A lone tryptophan lies among the polar and charged side chains on one helical face of the target, an ESAT-6-like protein from Oscillospiraceae. The binder being fitted to it is a nanobody. Every structure and outcome here expresses how a prediction model sees the interface, and none comes from an experiment.

The target: MAQFEIRPMEMEQTAREIDAKINEWQASVNRLYQYVSELDTMWEGDANDAFNKTFAADRSKYNSLANLMDEYKNAILKAAQEYKIADSESAKKISNT

The starting nanobody: QVQLQESGGGLVQAGDSLRLSCTTSGSIFSRLIMGWFRQAPGEEREFGASINQRGGTNYADSVKGRFTISRDNAKNTVYLQMNSLKAEDTAVYYCAAAYFYAGAKAELYDYWGQGTQVTVSS

This is the structural model for those sequences.
């Protein structure tokens, strides 16, 4: 397989692996929040309220991380596509000369 | 960040149908839990419906059987099909999104649209 064809395929495979890891991480955090929701129904009072406020504040950090990881994965896919376009343009020029 | 834009609101007669749309930008839509909430004047924001990343749905009792939430990941859009509208459905309808479990709790949705007015005249 030509070196140019392998590089974009490897980048796309890496992006799919990152996507799968994001999905696994998201599922784990989702279960954590479901667990916290169950705890909230069993436990009341000022200590529980303080716990829920702290845990809720961390949710925005997880949202930011999810968005950042998706942006990183999409940047890899964009780079692979740009590499394919540039490689195709070079092949066309060689063919026409 | 995630940005949400509602459309499809308007003035209709009781018994009519209306479909709301909400488009997203700035993230991967397929990872979002999407919800519709509504707020009548002088009232708190009320849960209407939600749809998770796998298409599982949840509805408030007040709209169950009349409203249907659906999503089209290719168009980055969530829909609320509202049938058999009643005067008590009059409200501003808000699209909301979260990356993680939120259920019917508005405070767990991290991203919100500006709202679209639905008015049902009797």
């Amino acid at each position: 397989m030509a070196q140019f064809e392998i590089r974009p395929m490897e980048m796309e495979q890496t992006a799919r692996e990152i996507d799968a890891k994001i999905n696994e991480w998201q599922a784990s955090v989702n279960r954590l929040y479901q667990y916290v929701s169950e705890l909230d129904t069993m436990w009341e009072g000022d200590a529980n309220d303080a716990f829920n406020k702290t845990f809720a504040a961390d949710r925005s950090k997880y949202n930011s991380l999810a968005n950042l990881m998706d942006e990183y994965k999409n940047a890899i896919l964009k780079a692979a596509q740009e590499y394919k376009i540039a490689d195709s343009e070079s092949a066309k020029k060689i063919s026409n000369t | 960040q995630v940005q949400l834009q509602e459309s499809g609101g308007g003035l209709v007669q009781a018994g009519d149908s209306l479909r709301l749309s909400c488009t997203t930008s700035g993230s991967i839509f397929s990872r979002l839990i999407m919800g519709w909430f509504r707020q009548a004047p002088g009232e708190e924001r009320e849960f209407g419906a939600s749809i998770n990343q796998r298409g599982g749905t949840n509805y408030a009792d007040s709209v169950k059987g009349r409203f249907t939430i659906s999503r089209d990941n290719a168009k980055n859009t969530v829909y609320l099909q509202m049938n058999s509208l009643k005067a008590e459905d009059t409200a501003v309808y808000y699209c909301a999104a979260a990356y993680f479990y939120a259920g019917a709790k508005a405070e767990l949705y991290d991203y919100w649209g500006q709202g679209t007015q639905v008015t049902v005249s009797s």

Numbering runs sequentially along each chain, without an antibody scheme, and all edits are to the nanobody. The starting design, which has no reliable modelled position on the target, is the current lead until a candidate beats it.

What happens with G26N+F100L, which adds an amide to CDR1 and removes a ring from CDR3? Predicted affinity stays about level. Neither version docks convincingly, so there are no contacts to compare.

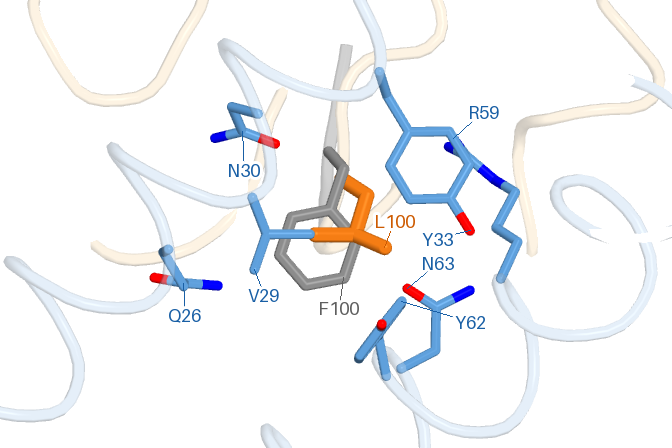
F100L near target Q26, V29 and Y62, with the old side chain gray, the new one orange and target residues blue. The close-ups each come from a single predicted structure, whose polar contacts are dashed; the discussion ignores those that don't recur across predictions.

How does F100L+A102I fare, with branched hydrophobic side chains at both CDR3 positions? It is predicted to impair binding. The placement remains uncertain, leaving the loss unexplained.

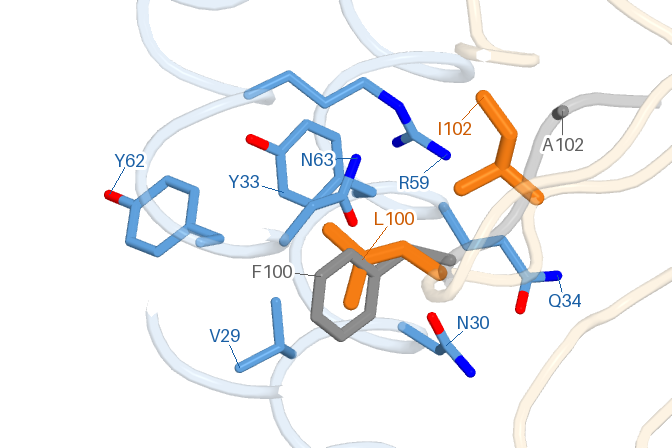
F100L+A102I beside target V29, Y33 and Y62.

What if F100N+Y101M replaces neighboring CDR3 rings with an amide and a flexible thioether? Predicted affinity falls. The loop gives up aromatic surface, but no dependable contacts show whether that is the cause.

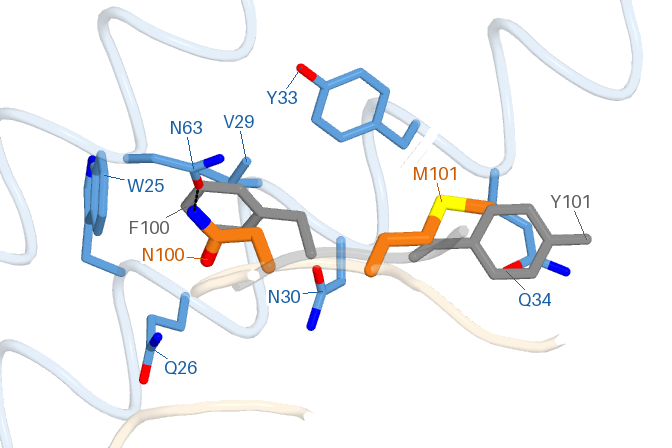
F100N+Y101M with target W25, V29 and Y33.

Does R31K+Y101I make a difference? Predicted binding is much the same. CDR1 keeps its positive charge and CDR3 trades a ring for a branched chain, yet the nanobody still finds no clear seat.

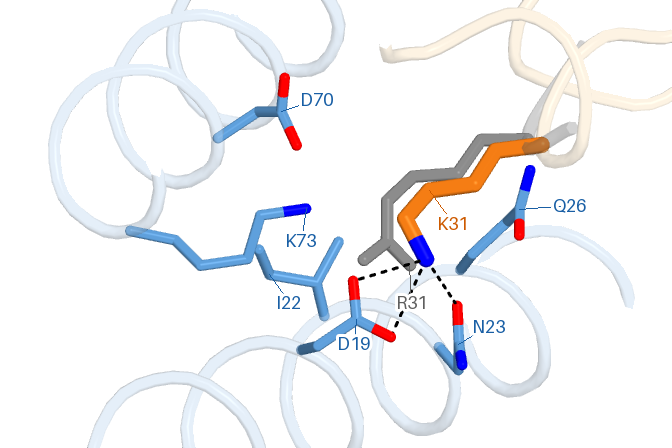
R31K near target D19, D70 and K73.

What comes of Y99F+F100K, which removes a hydroxyl from CDR3 and puts a charge next door? The pair is predicted to impair binding. With the complex unresolved, neither edit can be singled out.

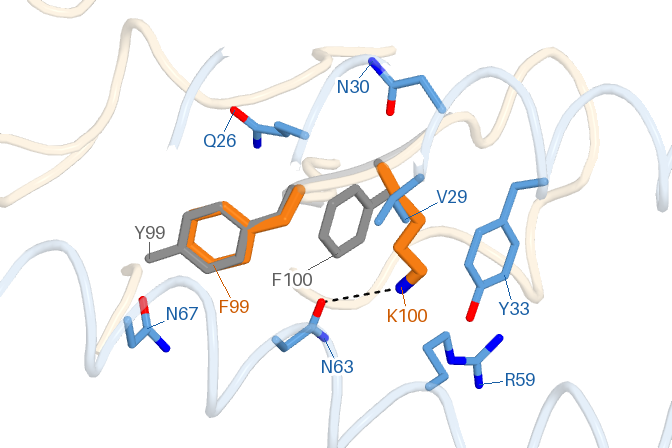
Y99F+F100K among target Q26, V29, R59 and N67.

And Y99F+A102I? Predicted affinity hardly moves, although a defined arrangement appears. The nanobody's F99 rests against target N63, A66 and N67 and hydrogen-bonds through its backbone to Q26, while its I102 lies on target Y33. These contacts bring no clear advantage, so the starting design remains the current lead.

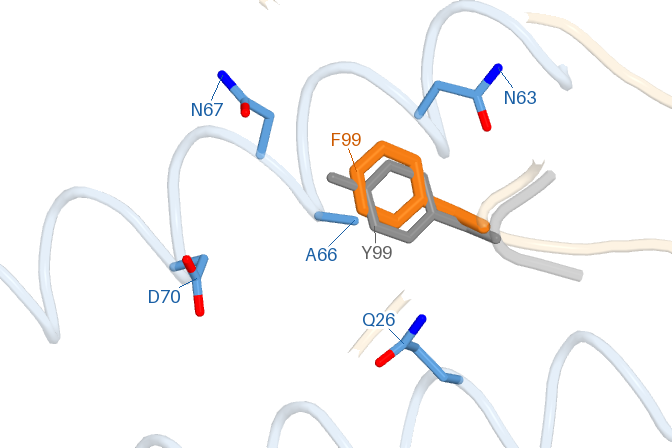
Y99F alongside target Q26, N63, A66 and N67.

What does I28T+K105R do, placing a hydroxyl in CDR1 and swapping positive side chains in CDR3? It leaves predicted binding essentially unchanged, and neither position has contacts that can be trusted.

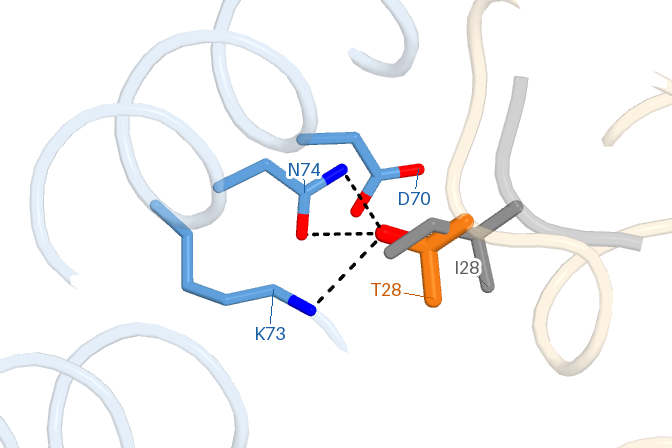
I28T near target D70, K73 and N74.

How does CDR3 take F100D+L108Y, which introduces an acid and moves aromatic bulk along the loop? Predicted affinity drops. The docking is too uncertain to supply a reason.

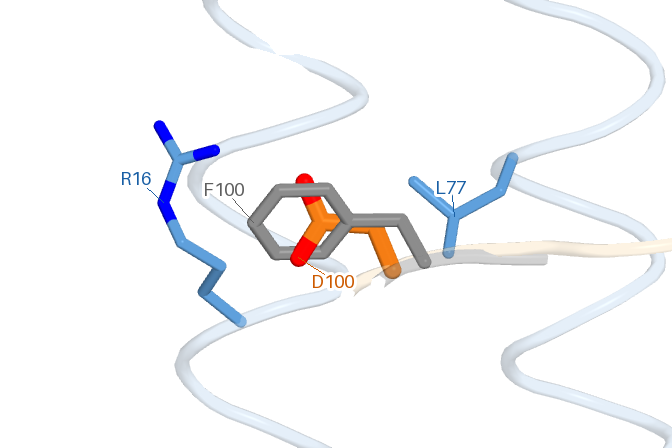
F100D with target R16 and L77, the old binder laid onto the new pose.

What about I28T+Y101G? This candidate is predicted to improve binding and becomes the current lead. The nanobody now settles, with its T28 hydrogen-bonding to target D70 and the backbone of its G101 to target N30. A hydroxyl suits an acidic partner, and glycine may let the loop approach the helix more closely. I28T made no difference when paired with K105R, which hints that Y101G matters, though neither edit is tested alone.

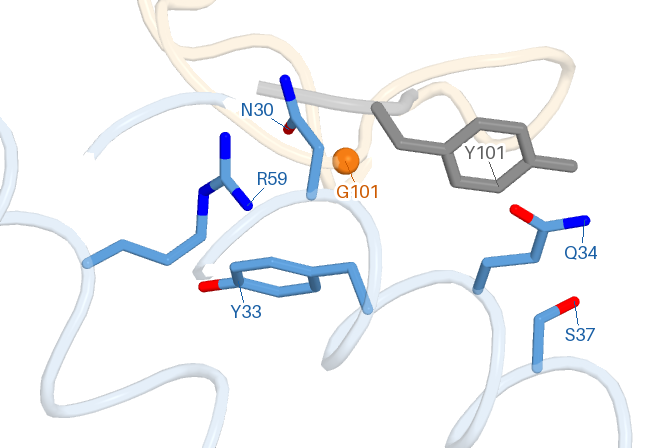
Y101G beside target N30, Y33 and R59.

Where does T28R+K105I take this design? Predicted affinity falls. The nanobody's T28 had a hydrogen bond to target D70, its K105 had no lasting contact, and the edited complex is no longer well defined. Arginine might seem a natural partner for D70, but it is long and target K73 is nearby, which could count against it. K105I may also contribute.

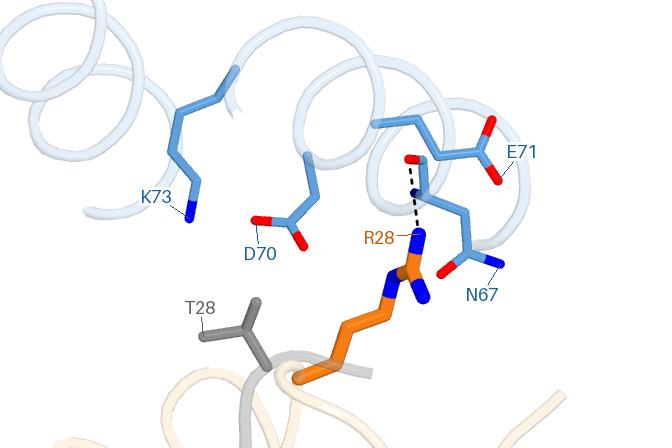
T28R near target D70, E71 and K73.

What follows from R31K+D110A, a smaller positive group in CDR1 and an acid removed from CDR3? Predicted affinity rises sharply, and both edits pass into the current lead. The nanobody's R31 formed salt bridges with target D19 and D70 but sat close to the like charge of K73. K31 gives up D70, packing on Q26 and that close approach, while keeping the D19 salt bridge, packing on I22 and hydrogen bonds to N23 and Q26. It also bonds to the backbone of D19.

In CDR3, A110 simply rests on target N63, where D110 had a hydrogen bond to N63 and a salt bridge to R59. The backbone of the nanobody's L108 lets go of R59 too, but the backbones of its Q1, G26 and T28 gain bonds to target E71, N67 and D70, respectively. Relieved repulsion and a better seating plausibly outweigh the lost salt bridges, although the credit cannot be divided between the edits.

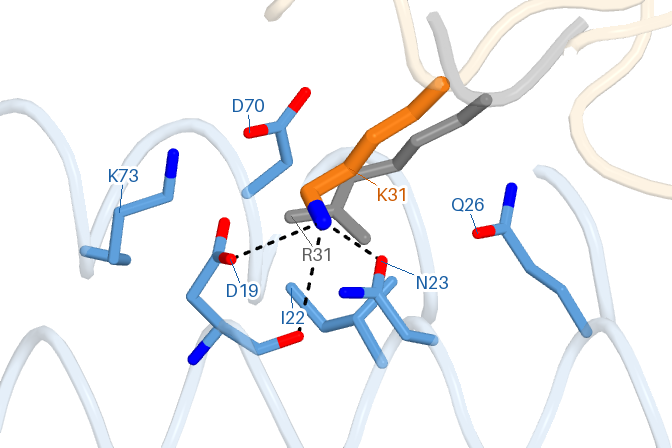
R31K among target D19, I22, N23, D70 and K73.

What does F100L do by itself in this setting? It is predicted to impair binding severely. The nanobody's F100 lay against target W25, Q26, V29, Y62, N63 and A66, with its backbone bonded to R59. Leucine retains only W25, V29 and Y62. Elsewhere, nanobody Q1 and G26 lose backbone bonds to target N67, and Y111 loses its packing on N63. The broad, flat ring appears to steady the whole interface. The same edit may have passed unnoticed alongside G26N because there was then no settled interface to disturb.

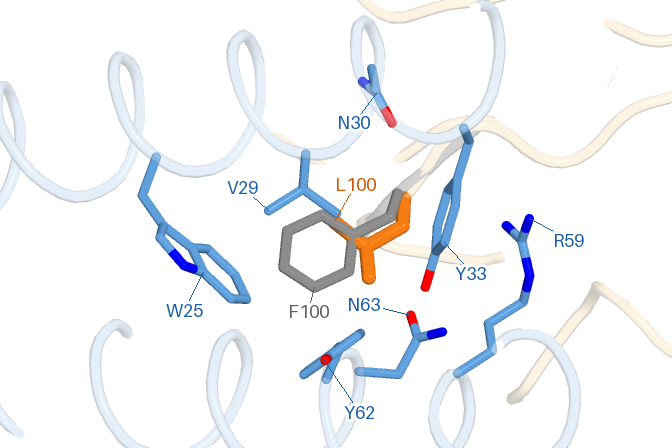
F100L with target W25, V29, Y62 and N63.

How do rings at other positions fare, as in K31F+L108F? Predicted affinity declines. The nanobody's F31 packs against target D19, I22 and D70 and keeps the backbone bond to Q26, but loses lysine's salt bridge and hydrogen bonds at D19 and N23. Its F108 touches target A56 and R59 just as leucine did. The lost polar contacts are the likelier cause.

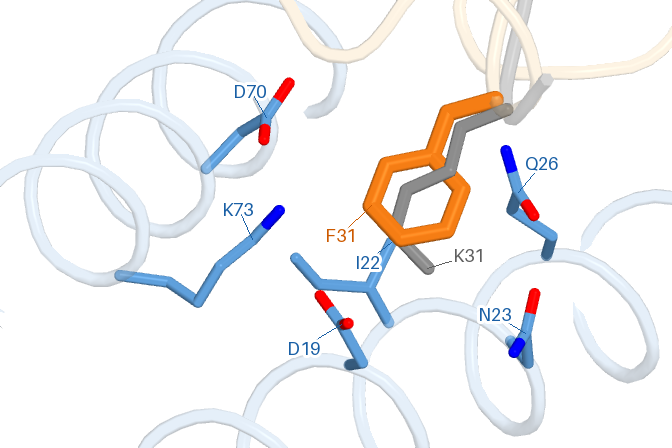
K31F beside target D19, I22 and N23.

What is the effect of G26A+F100I? Predicted binding weakens greatly. The nanobody's G26 had a backbone bond to target N67 and its F100 filled the patch around target W25 and Y62, but this candidate cannot be placed reliably. Losing the ring could be enough, judging by F100L, though a methyl at position 26 may also hinder CDR1.

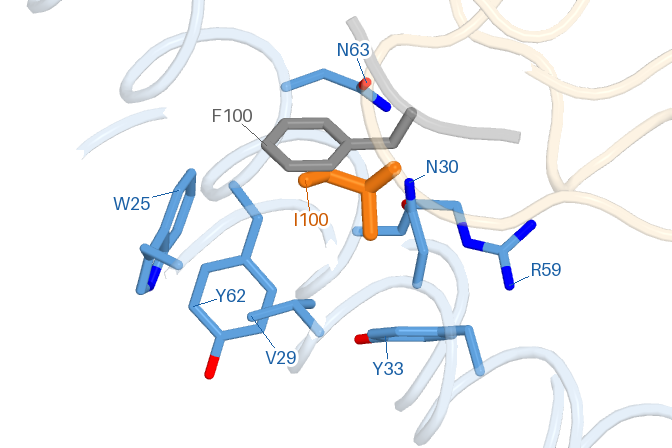
F100I near target W25, V29 and Y62.

What happens when T28S+Y111V trims a side chain in both CDR1 and CDR3? Predicted affinity falls steeply. The nanobody's T28 hydrogen-bonded to target D70, K73 and N74, whereas serine keeps only a side-chain bond to D70. Its Y111 packed on target N63 and bonded to that residue's backbone, whereas valine merely grazes N67. Nanobody Q1, G26 and Y99 also lose their bonds to target N67. Threonine's methyl may orient its hydroxyl, and tyrosine offers reach that valine lacks, so either edit could loosen the fit.

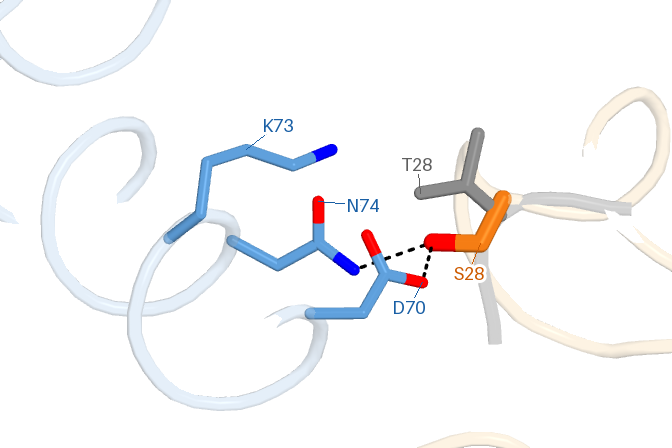
T28S with target D70, K73 and N74.

How about T28Q+L108A, one side chain lengthened and the other shortened? It is predicted to impair binding heavily. No credible docking remains to replace the bonds from nanobody T28 to target D70, K73 and N74, or the packing of nanobody L108 on target A56 and R59. Glutamine may overshoot its partners, and alanine may fall short of its own.

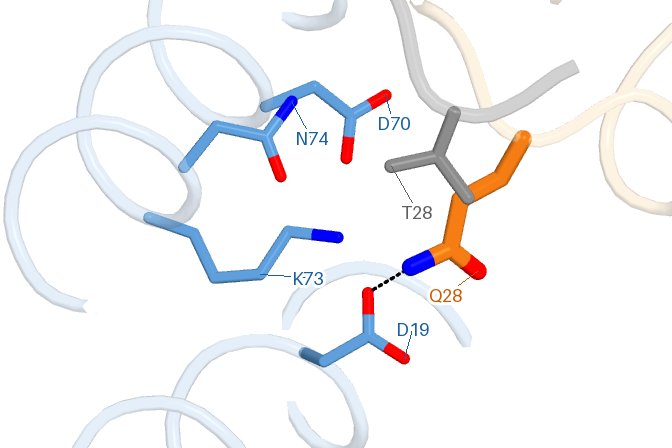
T28Q near target D70, K73 and N74.

What does G101D do, putting a short acid into CDR3? Predicted affinity rises, making this the current lead. Like glycine, the nanobody's D101 bonds through its backbone to target N30 and R59. Its side chain adds a hydrogen bond to N30 and packing on N30 and Y33, and the neighboring F100 now also rests on target R59. No salt bridge to R59 appears, so the gain seems to come from hydrogen bonding and a snugger fit.

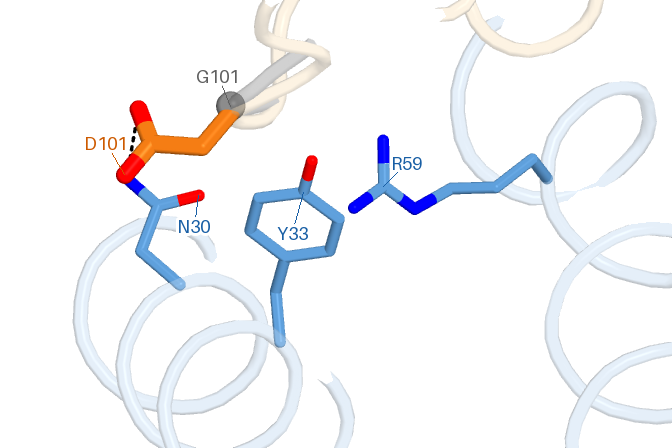
G101D beside target N30, Y33 and R59.

That candidate is the best overall. It carries I28T, R31K, Y101D and D110A, has a confidently modelled interface and is predicted to bind far better than the start.

Its sequence: QVQLQESGGGLVQAGDSLRLSCTTSGSTFSKLIMGWFRQAPGEEREFGASINQRGGTNYADSVKGRFTISRDNAKNTVYLQMNSLKAEDTAVYYCAAAYFDAGAKAELYAYWGQGTQVTVSS

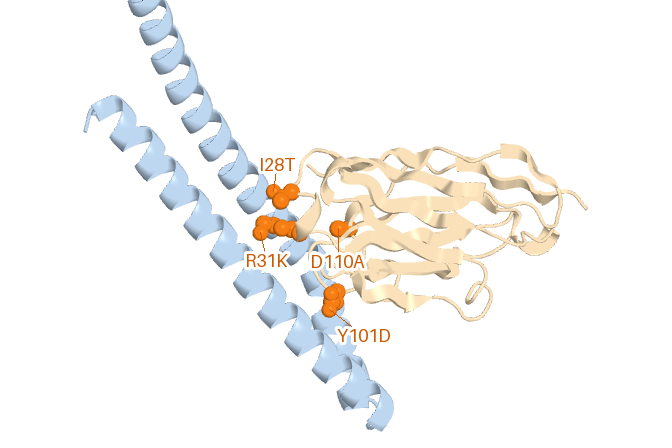
The whole final complex, with the target pale blue, the nanobody pale orange and side chains that differ from the start as orange spheres.

Against this target, the predictions favor phenylalanine at nanobody position 100, covering the patch around target W25, V29 and Y62, with hydrogen bonds on either side. In CDR1, they favor threonine at 28 for target D70, K73 and N74, lysine at 31 for target D19 and N23, and a retained glycine at 26 beside target N67. In CDR3, they favor aspartate at 101 against target N30 and Y33, tyrosines at 99 and 111 along the stretch from target N63 to D70, leucine at 108 on target A56 and R59, and a small alanine at 110.

The clearest thing to avoid is replacing the ring at 100 with a smaller aliphatic side chain. Paired edits also argue, less directly, against serine or long side chains at 28, a ring at 31, and trimming 108 or 111. A salt bridge need not be preserved for its own sake, since the predictions can favor giving one up when the loops sit better as a whole.